Sequence changes in a nanobody modelled against biphenyl 2,3-dioxygenase

The target was a Chloroflexota biphenyl 2,3-dioxygenase, or possibly one domain of it: MSEFVKVATLDQIPAGGAKLVEIDDVRVALFNVEGQIYAIEDVCTHDGGPLVEGEIVNGHEVICPRHGARFDIRTGAALSLPAFEPTNTYAVRIEGQDVLLESPY

The starting binder was a 125-residue nanobody: QVQLQESGGGLVQPGGSLRLSCAASGLKGPFHVMGWFRQAPGKEREFVAMIARIRGIADYADSVKGRFTISRDNGKNTVYLQMDSLKPEDTAVYYCAATLRPSDYLREPEEYRSWGQGTQVTVSS

Predicted structure:
């Protein structure tokens, strides 16, 4: 059973917002998509670039700032070149105002 | 729980070949770096090879460069070590190691979070 760790509170991630957190030396981008918190690894699978500061389009897609690969925030799926592979995703639990994240290991 | 399992070790004559495999299970996602270390009796564990998932960059110890090839299997989180032109000096327990930390070059064993149990490679006539 995976351990869950508090990494944020809900007020830190308003709707349409994003927050970078780090757990066990893994960078994870948290996104609030229509009231639901999703977690993808903050790593573009094309070149390793960060995703958390990327432009959000269509409400649930993030554009890697380096070369423009789009990723589905909800699933980690690579939606456009130059990325082919999904970025890692992590389970999120909400307990009261606390945002808990599945440990990567 | 993340587990790494090596296979493919054995006894081979000098000049022969072996292919080691390491499969990961219990993962949250693909490791960013996978690699191989080895430990001969009475010696410290030493770096052999690593491969980064992003851009596929591989790095090798000088002692194996040109003879060993590391590769990974897309979609299976599996790493392979093709060992050609084996010498008695290659005799060791070979350990698979992995980390979720992205890096293009990672030779230090303390930087790898996950380790296999090891597989014996013996090169002898």
């Amino acid at each position: 059973m995976s351990e869950f760790v508090k990494v944020a509170t809900l007020d830190q991630i308003p709707a349409g917002g994003a927050k970078l957190v780090e757990i066990d030396d893994v960078r994870v981008a948290l996104f609030n998509v229509e009231g639901q918190i999703y977690a993808i690894e903050d790593v573009c699978t094309h070149d390793g670039g960060p995703l958390v500061e990327g432009e959000i389009v269509n409400g649930h897609e993030v554009i890697c700032p380096r070369h423009g690969a789009r990723f589905d925030i909800r699933t980690g799926a690579a939606l456009s070149l130059p990325a082919f592979e999904p970025t890692n995703t992590y389970a999120v639990r909400i307990e009261g105002q606390d945002v808990l994240l599945e440990s990567p290991y | 729980q993340v587990q790494l399992q090596e296979s493919g070790g054995g006894l081979v004559q000098p000049g022969g070949s072996l292919r080691l495999s390491c499969a990961a299970s219990g993962l949250k996602g693909p490791f960013h770096v996978m690699g191989w270390f080895r430990q001969a009796p009475g010696k410290e564990r030493e770096f052999v090879a690593m491969i980064a998932r992003i851009r596929g960059i591989a790095d090798y110890a000088d002692s194996v460069k040109g003879r060993f090839t590391i590769s990974r299997d897309n979609g299976k989180n599996t790493v392979y070590l093709q060992m050609d032109s084996l010498k008695p000096e290659d005799t060791a327990v070979y350990y698979c190691a992995a980390t979720l930390r992205p890096s293009d070059y990672l030779r230090e064993p303390e930087e790898y979070r996950s380790w296999g149990q090891g597989t014996q490679v013996t090169v002898s006539s």

The site consisted mostly of loops and was rich in acidic residues. From the binder's CDR1, Lys28 formed a salt bridge with target Glu102, and His32 hydrogen-bonded to target Glu41. From CDR2, Arg53 paired with target Glu85, while Ile54 rested on target Thr45, Asp47 and Gly48. In CDR3, Thr99, Leu100 and Arg113 gathered around Tyr105 at the end of the target chain.

All structures were computed rather than measured, and each change's effect was inferred from how a prediction model scored the interface. Numbering is sequential along each chain and follows no antibody scheme. Each variant was built on the running best and compared with it.

The first variant, T99I in CDR3, was inferior by the score. Binder Thr99 had hydrogen-bonded to target Tyr105, and isoleucine keeps the branched shape while replacing the hydroxyl with more hydrocarbon. Losing that bond is a plausible cause, but the variant could not be placed reliably on the target, so its contacts are unknown. Thr99 stayed.

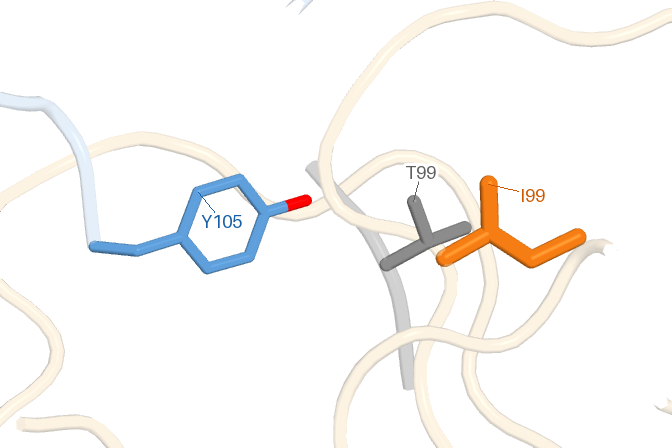
T99I is overlaid on the earlier design's pose near target Tyr105, with the old side chain gray, the new one orange and target residues blue. Dashes in these pictures mark polar contacts in a single prediction; the description keeps to bonds found in a majority of the models.

G29R, in CDR1, gave a predicted gain. Glycine had only grazed target Asn88, whereas arginine lay against target Asn88 and Tyr90, hydrogen-bonded to the target backbone at Thr89 and Pro104, and formed a salt bridge with target Glu102. A long stalk ending in a charged hydrogen-bond donor probably suited this cluster of oxygen atoms. Elsewhere, binder Leu27 settled against target Tyr105, binder Lys28 lost its packing with target Glu102, and binder Arg113 lost a hydrogen bond to the backbone of target Asp24. This variant became the running best.

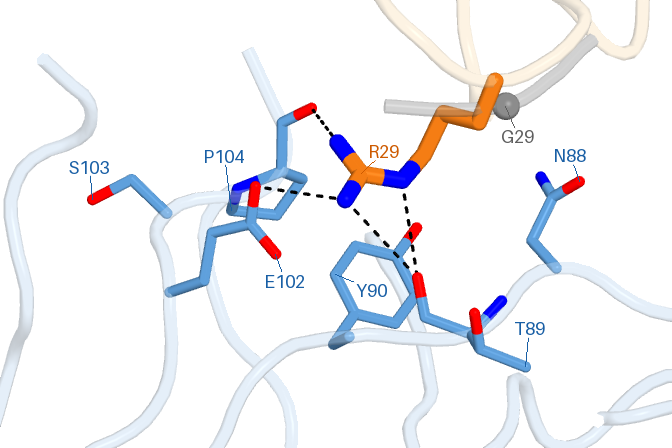
G29R is shown with target Asn88, Thr89, Tyr90, Glu102, Ser103 and Pro104.

With R113T in CDR3, predicted binding was reduced. In the running best, binder Arg113 leaned on target Asp24 and Tyr105 and made a salt bridge with the aspartate. Threonine still touched the tyrosine and even hydrogen-bonded to it, but no longer reached Asp24. The new bond apparently could not repay the lost contact with the acidic loop, so Arg113 was kept.

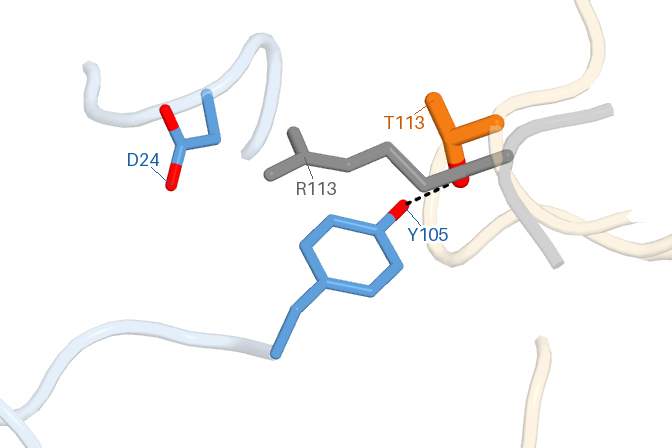
R113T appears beside target Asp24 and Tyr105.

The predicted effect of P30F, in CDR1, was positive. Proline had made only marginal contact with target Asn88, while Phe30 hydrogen-bonded to it through the binder's backbone. Binder Arg29 also gained packing against target Pro104, although binder Leu27 eased away from target Tyr105. Proline restricts the backbone and lacks an amide hydrogen, so its removal may have mattered more than the added ring. The change was carried forward with G29R.

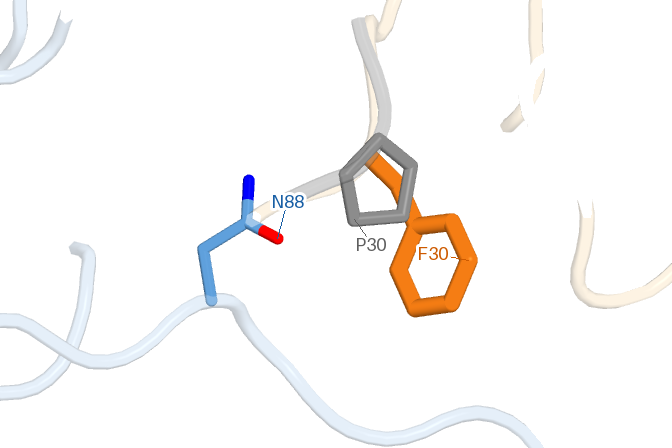
P30F is drawn with target Asn88.

R29Y brought a predicted loss in CDR1. Tyrosine preserved the packing against target Asn88, Tyr90 and Pro104, but gave up the hydrogen bonds to the target backbone and the salt bridge with target Glu102. Binder Phe30 and His32 gained packing with target Pro86 and Glu41, respectively, while binder Leu100 lost target Val26. Covering the same surface seemed insufficient without arginine's polar contacts, and the change was dropped.

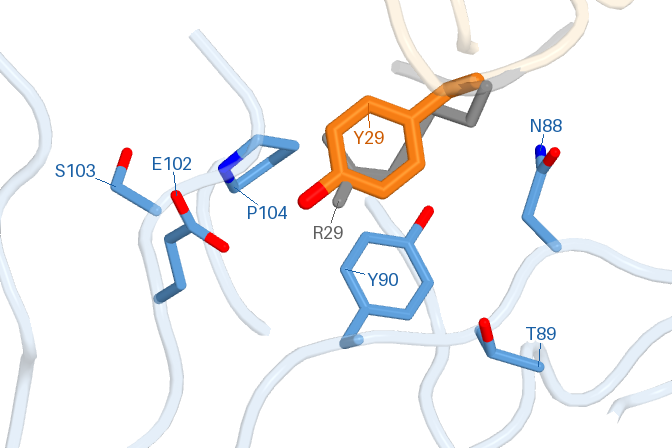
R29Y is shown among target Asn88, Thr89, Tyr90, Glu102, Ser103 and Pro104.

S114Y, at the end of CDR3, was inferior to the running best by the score. Serine had scarcely reached target Tyr105, and the new ring packed against it. Binder Arg29 added a hydrogen bond to the backbone of target Ser103, and binder His32 pressed against target Glu41, but binder Leu100 again lost target Val26. That lost nonpolar contact may have outweighed the additions. Ser114 remained.

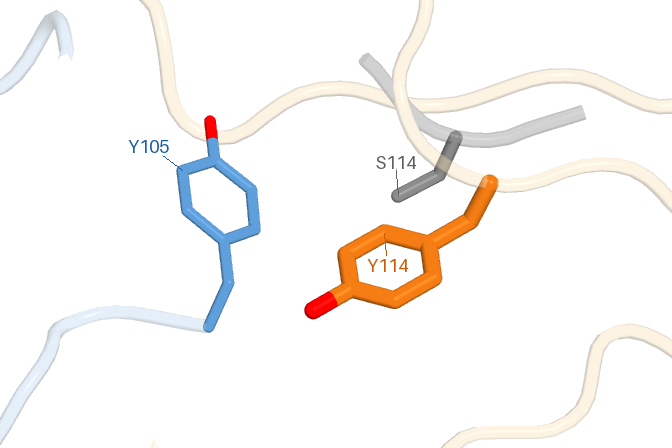
S114Y appears next to target Tyr105.

R29K left predicted binding essentially unchanged. Lysine retained the salt bridge with target Glu102, the hydrogen bond to the backbone of target Thr89 and the packing against target Asn88 and Tyr90. It lost the contacts with target Pro104, and neighbouring binder Lys28 lost its own salt bridge to Glu102. Set beside the tyrosine result, this suggested that a long, positively charged side chain mattered more than touching Pro104. With no predicted advantage for lysine, Arg29 stayed.

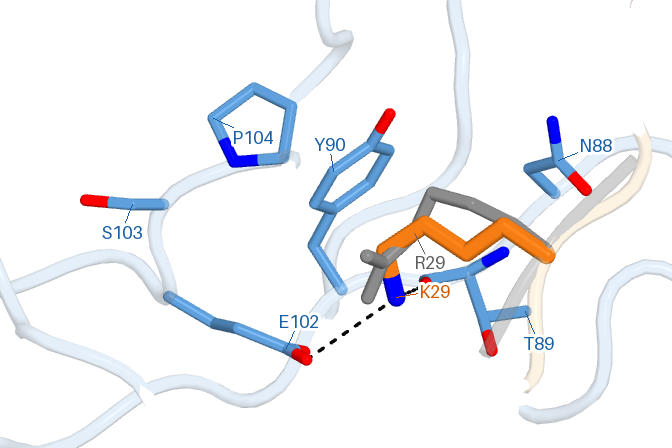
R29K is drawn with target Asn88, Thr89, Tyr90, Glu102, Ser103 and Pro104.

The predicted effect of L27M in CDR1 was about neutral. Both side chains merely skimmed target Pro104 and Tyr105, as might be expected of similar nonpolar residues at an interface's rim. Binder Arg29 picked up a hydrogen bond to the backbone of target Ser103 without evident benefit, and Leu27 was retained.

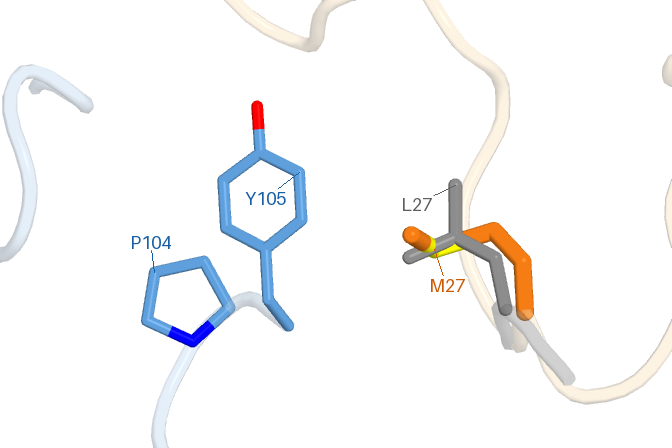
L27M is shown near target Pro104 and Tyr105.

S114R, in CDR3, was roughly level with the running best by the score. Arginine lay against target Tyr105 more fully than serine had, while binder Arg29 lost its packing with target Pro104. Neither larger residue tried here had turned extra contact with Tyr105 into a predicted gain, so serine was kept.

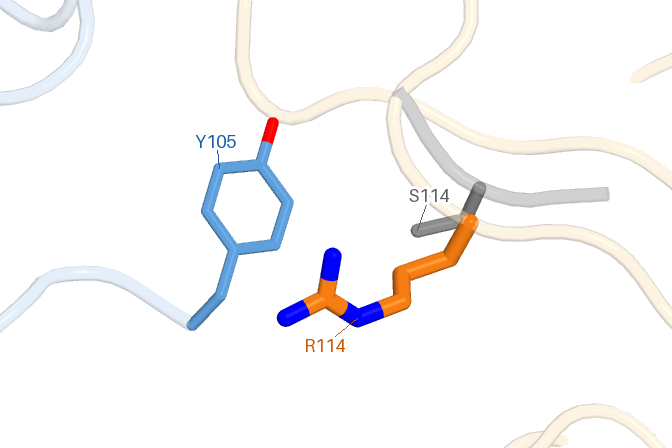
S114R is drawn beside target Tyr105.

R29M caused a large predicted loss. Methionine is long and flexible but uncharged, so it could not reproduce arginine's salt bridge with target Glu102 or its hydrogen bonds to the target backbone. That explanation rests on chemistry alone, because the model found no dependable arrangement for the complex. The variant was discarded.

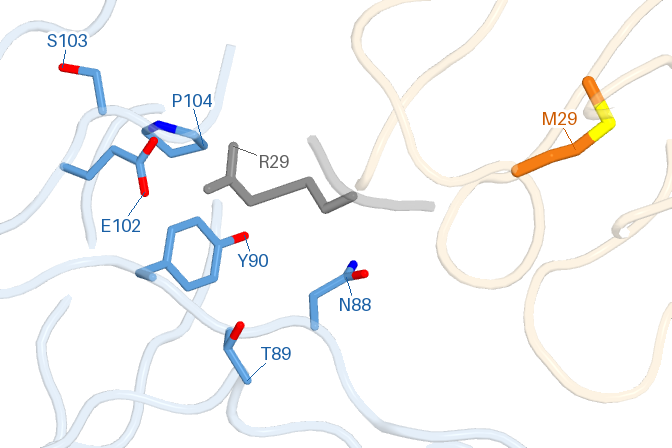
R29M is overlaid on the earlier design's pose, with target Asn88, Tyr90, Glu102 and Pro104 among the residues drawn.

Predicted binding was sharply reduced with R29L. No trustworthy placement emerged for this variant either. In the earlier pose, leucine would present a branched hydrocarbon to a patch where arginine had satisfied target Glu102 and nearby backbone oxygens, a likely mismatch. The running best stood.

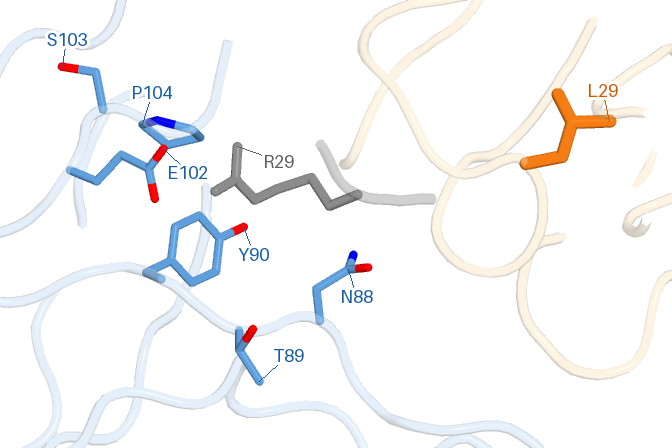
R29L is placed on the earlier design's pose near target Asn88, Thr89, Tyr90, Glu102, Ser103 and Pro104.

For R29V, the predicted effect was strongly negative. Valine has neither arginine's charge nor its reach, so the polar contacts with target Thr89, Glu102 and Pro104 were presumably forfeited, although the modelled complex was too uncertain to show this. Binder Arg29 was again retained.

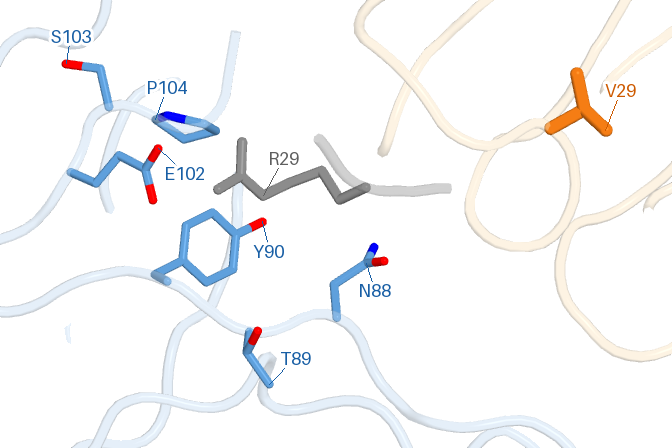
R29V is superimposed on the earlier design's pose beside target Asn88, Thr89, Tyr90, Glu102, Ser103 and Pro104.

In CDR2, I54P gave a predicted loss. Isoleucine in the running best spanned target Val43, Thr45 and Asp47, whereas proline held only Thr45. The compact ring covered less of this target loop and may also have constrained the binder's backbone. The change was not kept.

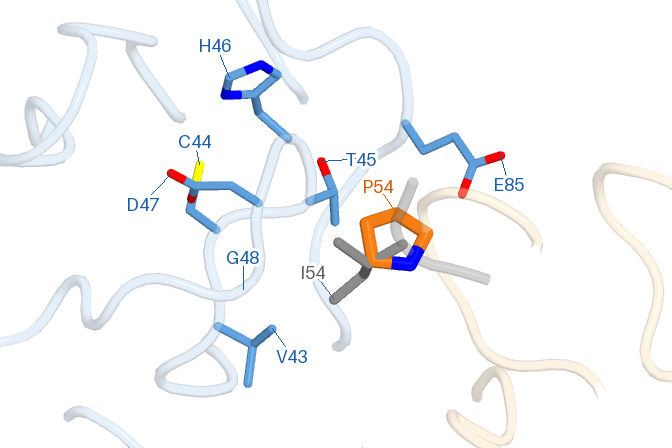
I54P is shown with the target loop from Val43 to Gly48 and with target Glu85.

L100N, in CDR3, was far inferior by the score. Leucine had nestled among target Val26, Pro104 and Tyr105. Asparagine kept the packing and main-chain hydrogen bond with Tyr105 and added a bond to the backbone of Pro104, but lost the packing against Val26 and Pro104. Hydrogen bonds also disappeared between binder Arg29 and target Thr89 and between binder Thr99 and target Tyr105, though binder His32 gained packing with target Glu41. Since leucine and asparagine are similar in size, the likely problem was a polar amide in a nonpolar spot. Leu100 stayed.

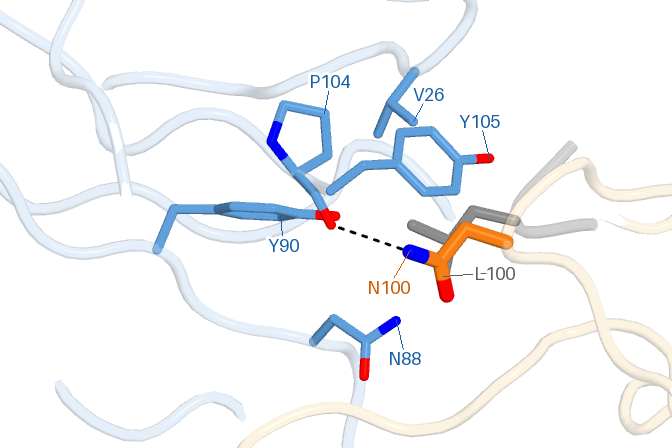
L100N appears with target Val26, Asn88, Tyr90, Pro104 and Tyr105.

I54Y reduced predicted binding. Tyrosine kept target Thr45 and Asp47 and reached target Gly48, but let go of target Val43, while binder His32 gained packing with target Glu41 and Val43. The contacts do not clearly explain the result, although both replacements for binder Ile54 had lost its direct contact with Val43. Isoleucine was retained.

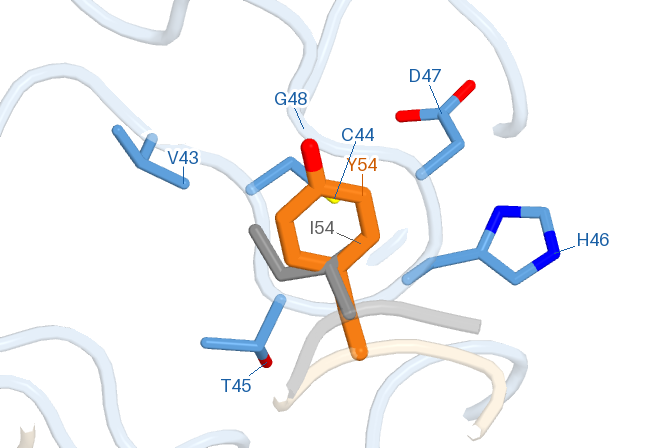
I54Y is drawn against the target loop from Val43 to Gly48.

F30Y, in CDR1, produced no clear predicted gain or loss. Either residue used its backbone to hydrogen-bond to target Asn88, and the added hydroxyl found no partner on the target. This fitted the idea that binder position 30 contributed mainly through its main chain. Phe30 remained.

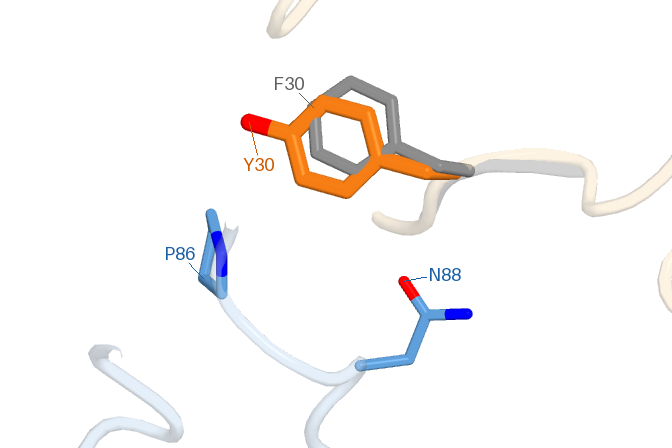
F30Y is shown beside target Pro86 and Asn88.

With H32Q in CDR1, predicted binding was improved. Histidine and glutamine both hydrogen-bonded to target Glu41, so the contacts leave the difference unexplained. The more flexible amide might have met the carboxylate at a better angle, but that is conjecture. H32Q joined G29R/P30F in the running best.

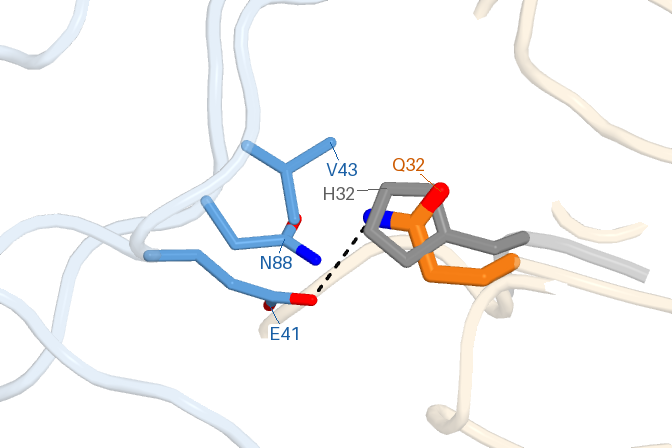
H32Q appears with target Glu41, Val43 and Asn88.

R29V was then tried on the design carrying Gln32, and its predicted effect was negative. This time the complex could be interpreted: valine sat against target Asn88 and Tyr90, but lacked arginine's salt bridge, its bonds to the target backbone and its packing with target Pro104. Binder Leu27 now rested on Pro104, while binder Thr99 lost its bond to target Tyr105. The predicted loss was less severe than before, suggesting that the surrounding sequence influenced the cost of this change. Arg29 was kept.

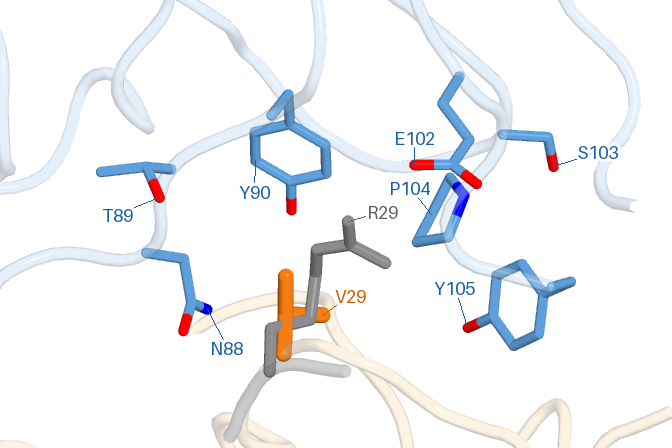
R29V is shown with target Asn88, Thr89, Tyr90 and the stretch from Glu102 to Tyr105.

The best design overall was G29R/P30F/H32Q, which was far superior to the start by the score and had a confidently predicted interface: QVQLQESGGGLVQPGGSLRLSCAASGLKRFFQVMGWFRQAPGKEREFVAMIARIRGIADYADSVKGRFTISRDNGKNTVYLQMDSLKPEDTAVYYCAATLRPSDYLREPEEYRSWGQGTQVTVSS

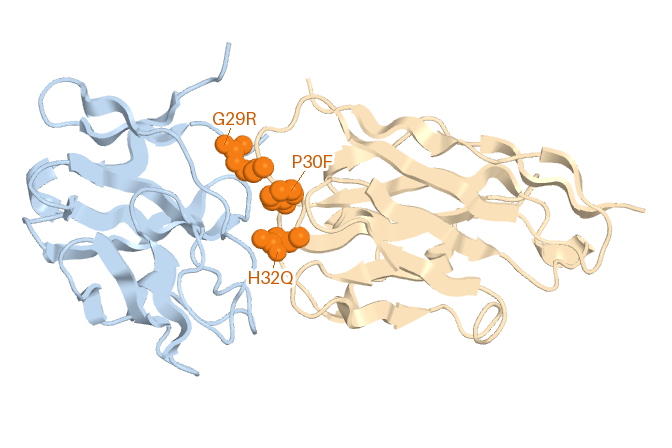
The whole final complex is shown with the target pale blue, the binder pale orange and the G29R/P30F/H32Q side chains as orange spheres.

Taken together, the predictions favored a binder that met this acidic site with well-placed positive charges. The clearest case was binder position 29, where arginine, or about equally lysine, could lie along target Asn88 and Tyr90 and reach target Glu102. Arginine was also preferred to threonine at binder position 113, opposite target Asp24. Binder Lys28 and Arg53 made further salt bridges with target Glu102 and Glu85, but were never varied.

Around those charges, the predictions favored nonpolar binder Leu100 against target Val26, Pro104 and Tyr105, with binder Thr99 offering that tyrosine a hydroxyl, and binder Ile54 across target Val43, Thr45 and Asp47. In CDR1, they preferred phenylalanine or tyrosine to proline at position 30, with a backbone bond to target Asn88, and glutamine to histidine at position 32, facing target Glu41.

The binder changes they argued against were nonpolar or aromatic residues at 29, asparagine at 100, isoleucine at 99, and proline or tyrosine at 54. At the rim, methionine at 27 and arginine at 114 offered no predicted benefit and tyrosine at 114 gave a predicted loss, so extra contact alone was a poor guide to a better design.